# Editing a nanobody against Carboxydothermus HypA

A tyrosine near the C-terminus is the landmark of this site on HypA, the hydrogenase maturation factor from Carboxydothermus. It sits on a strand that runs beside the protein's N-terminal helical region, and the starting design, a 125-residue nanobody, lay across both.

Target sequence: MHETALMESVLEILRESAKANGIQKITKVKLKVGELTNALPEALELAFEAAKGDLLAKNAVLEIEQVKAQIFCRNCRKISTIDCFSSYCLHCFSSNVKIIAGDELLIDYYEGE

Starting nanobody: QVQLVESGGGVVQPGRSLRLSCAASGSISDLTIMGWYRQAPGKQRELVASISSGGGTTNYADSVKGRFTISRDNSKNTMYLQMNSLKPEDTAVYYCYAFRFEYRPGQGPQLYNYWGQGTQVTVSS

Predicted complex (target, then binder):
């Protein structure tokens, strides 16, 4: 599954980071999840629970912040918040736009001891 | 994309203090973890201290516990290392380090490691 493979990648990277930084146990993982990633929070939580079974992350909790999609219009220089698929500025309808938020999943931070 | 610049290094006598700063070109709230590494001549680079982006988790090498304190100020996009009771063994180039993970559809998972250029700390009488 998309969310399963993604969460396995997240946890592997966090395990390597924790090892490199002398952290013995991960207690919390915070993600920022852009709406344009199509990663479902409920599916990410299920995938996290399934993937966290080792001693390092066994008792870790997952926190998810959803991030709305935003585009910048190069034509009229206004920002549009999009809540469905759109490749056009909502102000002038130009297609000359750039995604500026909501297209990424980020590990915001993790905590451990 | 993120540039890290260290400052505050120098030559000091044993027992004195220094404060290192690591300024980032972008928001440090998006970085998963930040830290300080050091490398003495002829030795491997070693972790000195690390701090989570939320600031709730800090970790220190045994050789610096009780003497060094890592902190961060997200409003200034800066991380600090307060180094007290310096010893000749602390002589090294100190590097700022940060780590960011991102996933984008179509590109897959991406891992970015960011390193500063280093600042020299020399502890000698």
């Amino acid at each position: 599954m998309h969310e399963t493979a993604l969460m396995e990648s997240v946890l592997e990277i966090l395990r390597e980071s924790a090892k490199a930084n002398g952290i013995q146990k991960i207690t919390k993982v915070k993600l920022k999840v852009g709406e344009l990633t199509n990663a479902l929070p409920e599916a990410l939580e299920l995938a996290f629970e399934a993937a966290k079974g080792d001693l390092l992350a066994k008792n870790a909790v997952l926190e998810i912040e959803q991030v709305k999609a935003q585009i910048f219009c190069r034509n009229c220089r206004k920002i549009s918040t999009i809540d469905c698929f759109s490749s056009y500025c909502l102000h002038c309808f130009s297609s000359n736009v750039k995604i500026i938020a909501g297209d990424e999943l980020l590990i915001d931070y993790y905590e451990g001891e | 994309q993120v540039q890290l610049v260290e400052s505050g290094g120098g030559v000091v006598q044993p027992g004195r203090s220094l404060r290192l700063s690591c300024a980032a070109s972008g928001s440090i709230s998006d970085l998963t973890i930040m830290g300080w590494y050091r490398q003495a001549p002829g030795k491997q680079r070693e972790l000195v201290a690390s701090i989570s982006s939320g600031g709730g988790t800090t970790n220190y090498a045994d050789s610096v516990k009780g003497r060094f304190t890592i902190s961060r100020d997200n409003s200034k996009n800066t991380m600090y290392l307060q180094m007290n009771s310096l010893k000749p063994e602390d002589t090294a180039v100190y590097y700022c380090y940060a780590f960011r993970f991102e996933y984008r559809p179509g590109q897959g998972p991406q891992l970015y490691n960011y390193w500063g250029q280093g600042t020299q700390v020399t502890v000698s009488s």

The structures and outcomes here all came from computer prediction, and none was measured at the bench. Numbering is sequential along each chain, with no antibody scheme applied.

That tyrosine is Tyr110, and its strand spans Glu104 to Gly112. The nanobody's CDR3 followed the beginning of the strand and reached the helical residues Leu6, Val10 and Ile13. CDR1 met the strand around Ile107 and Tyr110, while CDR2 covered its far end and the target's Asn21. A script chose the edits, making each variant from the running best.

## S53A and G56Y

The predicted effect of S53A with G56Y was strongly negative. In CDR2, Ser53 had hydrogen-bonded to the backbone of the target's Asp108, and Gly56 had only grazed the target's Glu111. The variant could not be placed on HypA with confidence. Alanine removes a hydroxyl, and tyrosine puts a large ring where there was no side chain, but the pairing left it unclear which mattered.

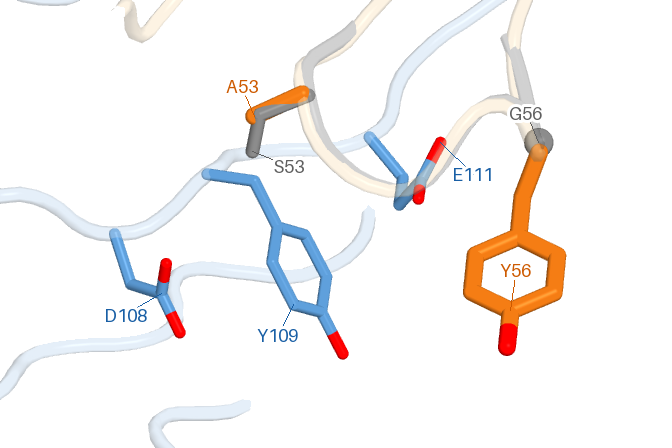
S53A and G56Y near the target's Asp108, Tyr109 and Glu111, with old side chains in gray, new ones in orange and target residues in blue. These views use one predicted model apiece and draw its polar contacts as dashes; some don't hold up in repeat predictions, and the text doesn't count them.

## F101V

F101V, in CDR3, also had a large negative predicted effect. The ring of Phe101 had nestled against the target's Val10, Ile13 and Ile107, bridging helix and strand, while its backbone paired with that of Ile107. No reliable pose emerged with valine. It is hydrophobic too, but probably too short to fill that space.

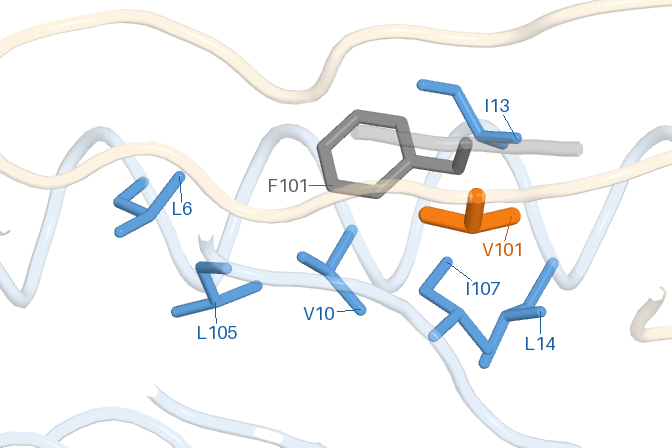
F101V, laid onto the earlier pose, among the target's Val10, Ile13 and Ile107.

## S50G and R100Y

Combining S50G and R100Y gave a sharply negative prediction. Ser50 in CDR2 had been in marginal contact with the target's Asn21, and Arg100 in CDR3 had formed a salt bridge with the target's Glu104. The modelled complex became uncertain. Losing a positive charge beside this acidic part of HypA is a plausible cause, although the glycine may have contributed.

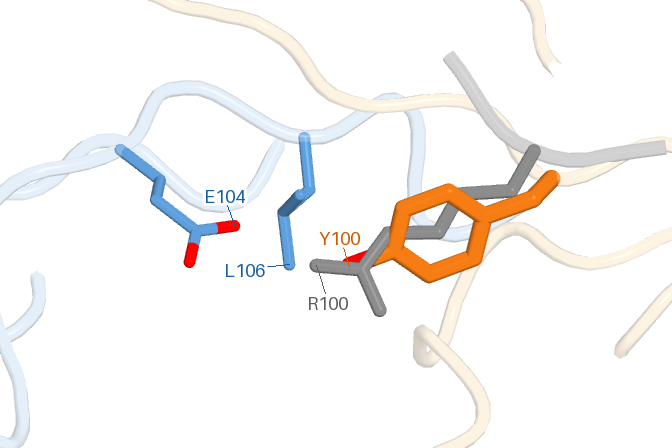
R100Y, laid onto the earlier pose, beside the target's Glu104 and Leu106.

## P105F

For P105F, the predicted effect was heavily negative. Pro105 in CDR3 had rested against the target's Thr37, and the phenylalanine variant had no convincing placement. Proline is compact and restricts the backbone, so the edit may have crowded the contact, loosened the loop, or both.

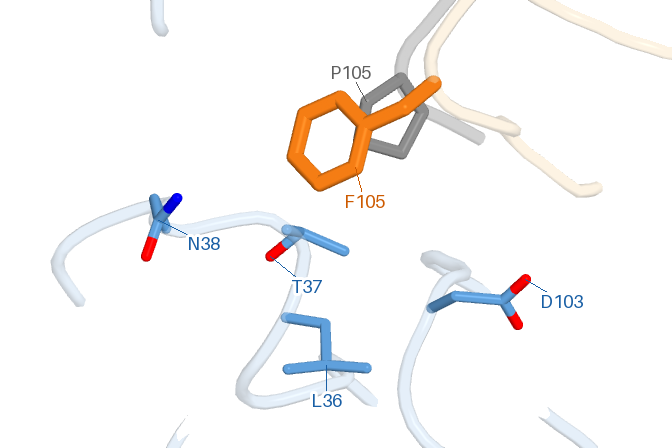
P105F near the target's Leu36, Thr37, Asn38 and Asp103.

## S50T

S50T came out negative in the prediction, though less severely than the preceding variants. Ser50 had only brushed the target's Asn21, yet threonine left the pose in doubt. So faint a contact does not explain the result. Perhaps the extra methyl group fitted poorly in this part of the nanobody.

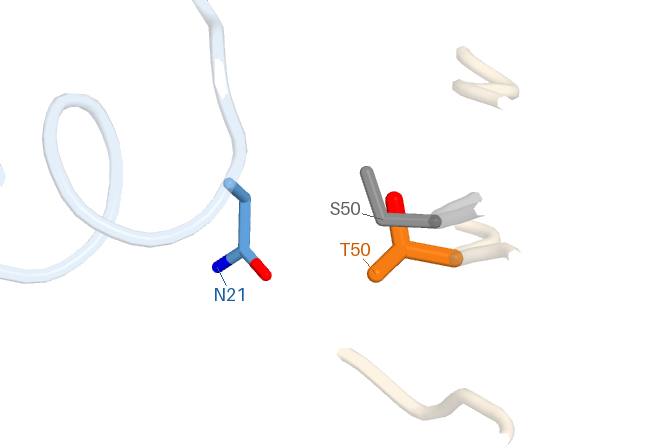
S50T beside the target's Asn21.

## T32A and T57S

A large negative effect was predicted for T32A with T57S. Thr32 in CDR1 had hydrogen-bonded to the backbone of the target's Ile107 and leaned on Ile107 and Tyr110. Thr57 in CDR2 had lain against the target's Glu111 and Gly112, with a hydrogen bond to the Gly112 backbone.

The variant found no dependable binding position. Alanine lacks threonine's hydroxyl and serine lacks its methyl, so either edit could have loosened the modelled hold on the strand.

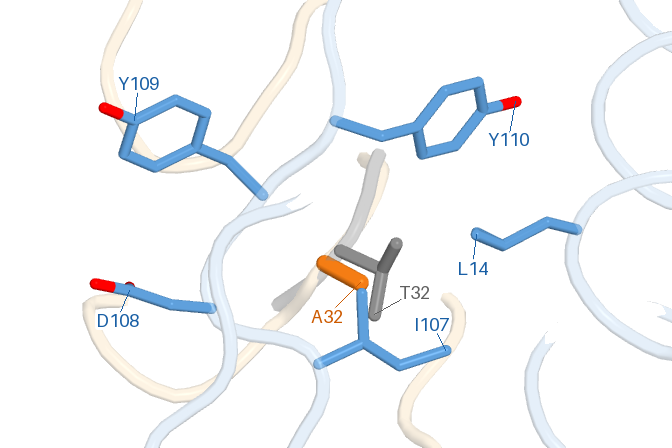
T32A near the target's Leu14, Ile107 and Tyr110.

## F101L and L111F

With F101L and L111F together in CDR3, the predicted effect was again strongly negative. Phe101 had filled the space between the target's Val10, Ile13 and Ile107, whereas Leu111 had just reached Ile13. No trustworthy arrangement was found. As with valine, a smaller aliphatic side chain may have been a poor substitute for the ring at 101, but the added bulk at 111 could also have been responsible.

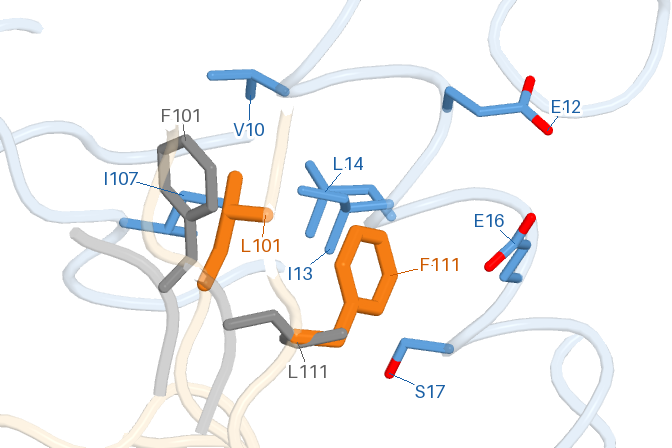
F101L and L111F, laid onto the earlier pose, near the target's Val10, Ile13, Glu16 and Ile107.

## R104L

The prediction for R104L was negative by a wide margin. Arg104 in CDR3 had formed salt bridges with the target's Asp103 and Glu104 and also lain along Glu104. With leucine, the docking was unresolved. Leucine can offer nonpolar contact but no charge, which suggests that this acidic pair needed a positive partner.

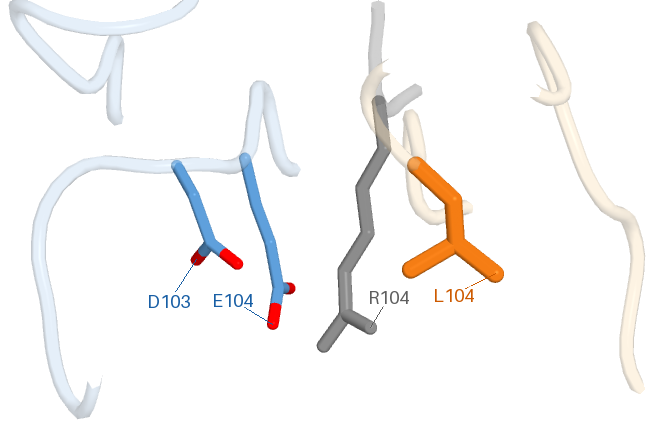
R104L, laid onto the earlier pose, facing the target's Asp103 and Glu104.

## G56R

G56R had an essentially neutral predicted effect and was not kept. Where Gly56 had skimmed the target's Glu111, arginine lay against the target's Tyr109 and hydrogen-bonded to it. It also brought a positive charge close to the target's Lys28, and the nanobody's Asp30 lost its salt bridge to the target's Lys32. The gains and costs may have cancelled. Position 56 could evidently hold at least one large side chain.

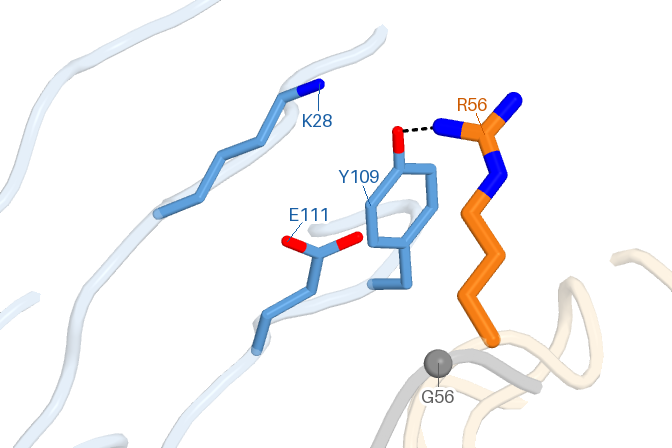
G56R among the target's Lys28, Tyr109 and Glu111.

## T32S and N59S

T32S plus N59S produced a steeply negative predicted effect. Thr32 had combined a hydrogen bond to the target's Ile107 backbone with close contact to Ile107 and Tyr110. Asn59 in CDR2 had bonded to the backbone of the target's Asn21 and touched Gly22.

The variant's placement was unreliable. Serine retains a hydroxyl but offers less surface at 32 and less reach at 59, and these two possible costs could not be separated.

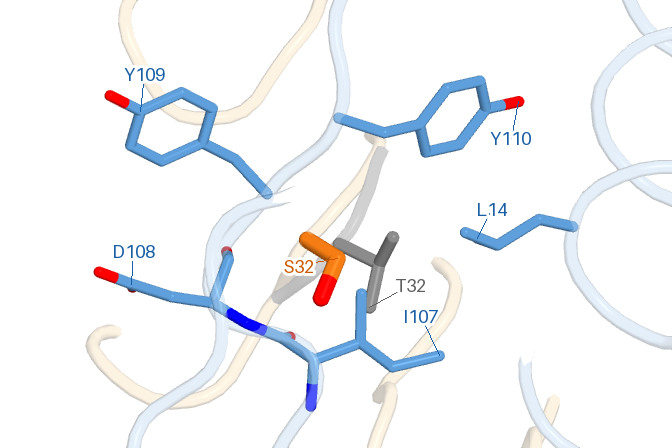
T32S, laid onto the earlier pose, near the target's Ile107 and Tyr110.

## I33L and S52T

The predicted effect of I33L with S52T was positive, and this variant became the running best. In CDR1, Leu33 kept the contacts that isoleucine had made with the target's Asn21 and Tyr110. In CDR2, Ser52 had hardly reached the target's Tyr110 and Glu111, but Thr52 settled against Tyr110.

Threonine's methyl group may have improved the fit around the ring. Leucine's different branching could have helped as well, so the credit belongs to the pair.

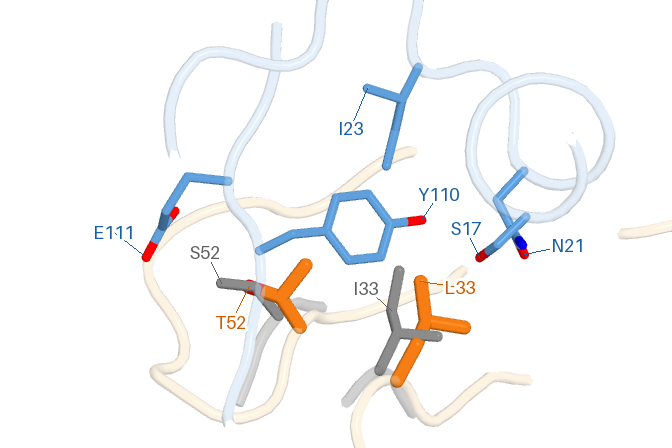
I33L and S52T around the target's Asn21, Tyr110 and Glu111.

## L31R

L31R, added to that design, had a strongly negative predicted effect. Leu31 in CDR1 had made only glancing contact with the target's Asp108, and arginine left no well-defined complex. That contact says little about why. Repulsion from the target's nearby Lys30 and Lys32 is one possibility, and a disturbed CDR1 shape is another.

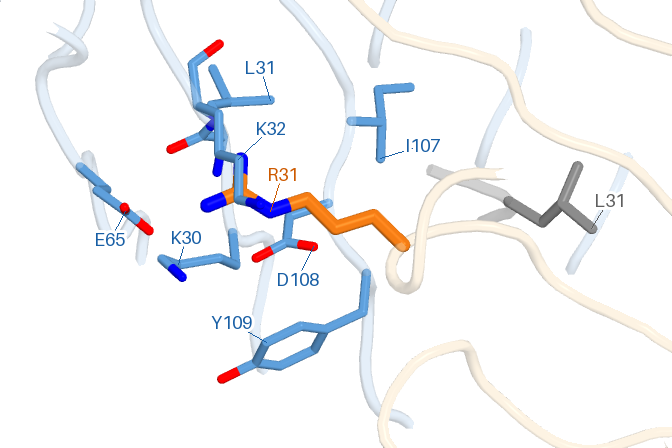
L31R, laid onto the earlier pose, near the target's Lys30, Lys32 and Asp108.

## G54N and P109G

G54N and P109G together moved the prediction in a positive direction, and both were carried forward. Gly54 in CDR2 had scarcely met the target's Tyr109, whereas Asn54 rested on it and hydrogen-bonded to the target's Glu111. In CDR3, glycine at 109 made no steady contact, giving up proline's contact with the target's Ser9. The nanobody's Ser50 also gained a hydrogen bond to the target's Asn21.

An amide suits a spot between an aromatic ring and a carboxylate, making Asn54 an appealing explanation. However, a more flexible CDR3 may also have helped.

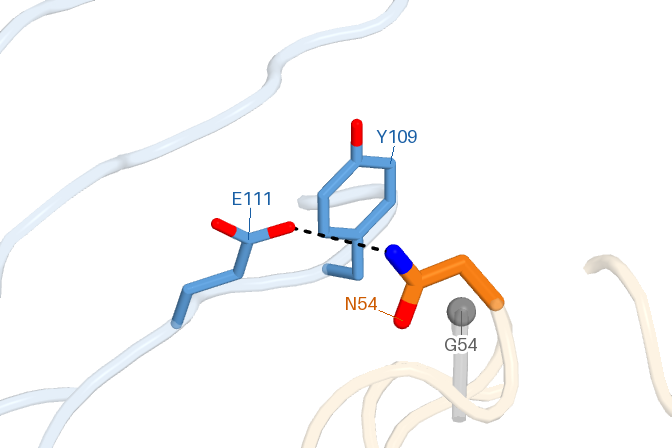
G54N beside the target's Tyr109 and Glu111.

## T32I

T32I was predicted to have a large negative effect. Thr32 had hydrogen-bonded to the target's Ile107 backbone while fitting against Ile107 and Tyr110, and the isoleucine variant had no credible pose. Isoleucine keeps the branching but replaces the hydroxyl with a larger nonpolar group. Together with the paired alanine and serine variants, this suggests that the position needed both threonine's polarity and its shape.

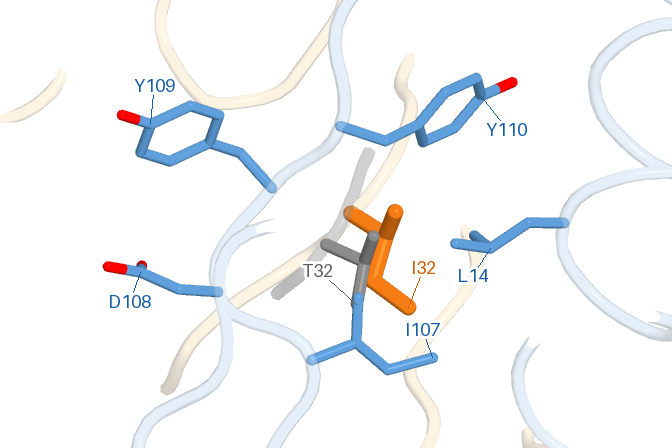
T32I near the target's Leu14, Ile107 and Tyr110.

## S53G

A positive predicted effect made S53G the new running best. Ser53's hydrogen bond to the target's Asp108 backbone disappeared, and glycine only brushed Asp108 and Tyr109. Meanwhile, the nanobody's Thr52 renewed its contact with the target's Tyr110.

Glycine may have let CDR2 adopt a better-fitting turn, a freedom that alanine would not have offered in the S53A and G56Y variant. The serine's hydrogen bond was dispensable, at least beside Thr52 and Asn54.

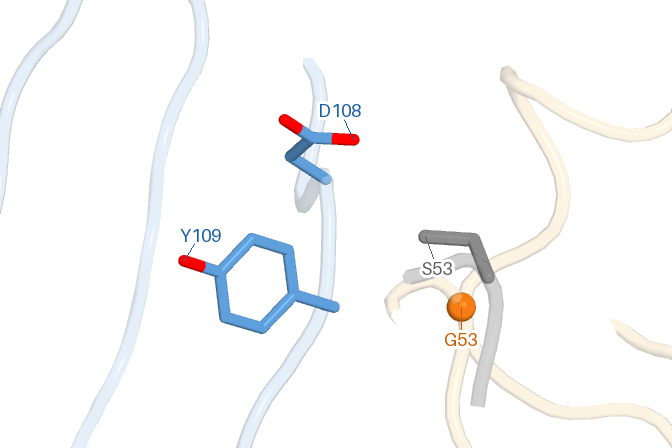
S53G beside the target's Asp108 and Tyr109.

## N59Q and Y103I

For N59Q with Y103I, the predicted effect was deeply negative. Asn59 had bonded to the target's Asn21 backbone. Tyr103 in CDR3 had lain against the target's Leu6 and Leu105, pairing backbones with Leu105. The variant could not be positioned with any assurance. Glutamine may have overshot its partner, or isoleucine may have covered the leucines less well than a ring did.

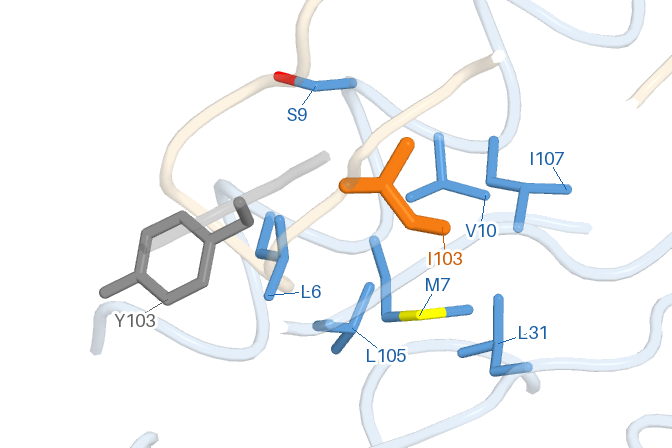
Y103I, laid onto the earlier pose, near the target's Leu6, Val10 and Leu105.

## The resulting design

The best design overall carried I33L, S52T, S53G, G54N and P109G. Its predicted gain over the start was large, although confidence in the modelled interface was only moderate.

Final sequence: QVQLVESGGGVVQPGRSLRLSCAASGSISDLTLMGWYRQAPGKQRELVASITGNGGTTNYADSVKGRFTISRDNSKNTMYLQMNSLKPEDTAVYYCYAFRFEYRPGQGGQLYNYWGQGTQVTVSS

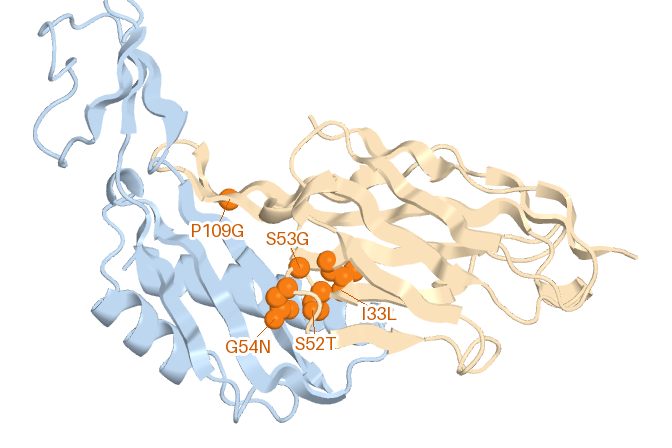
The whole final complex, with HypA in pale blue, the nanobody in pale orange and the side chains that differ from the start as orange spheres.

## What this target wants from a binder

The predictions favored a binder that follows the target's C-terminal strand and covers the hydrophobic surface beside it. Single edits supported a phenylalanine at 101 between helix and strand, an arginine at 104 facing the target's Asp103 and Glu104, a proline at 105 against its Thr37, and a threonine at 32 bonding to its Ile107 backbone. Arg100, Tyr103, Thr57 and Asn59 also looked worth keeping, though each was changed only as part of a pair.

The room for improvement lay mainly around the target's Tyr109, Tyr110 and Glu111. There the predictions favored Leu33 with Thr52, a flexible Gly53, and the amide of Asn54, which arrived together with Gly109 in CDR3.

They argued against shrinking the ring at 101, removing the charge at 104, or putting a bulky side chain at 32 or 105. Arginine at 31 and threonine at 50 were also disfavored, so a faint contact was no guarantee that a position was free to change.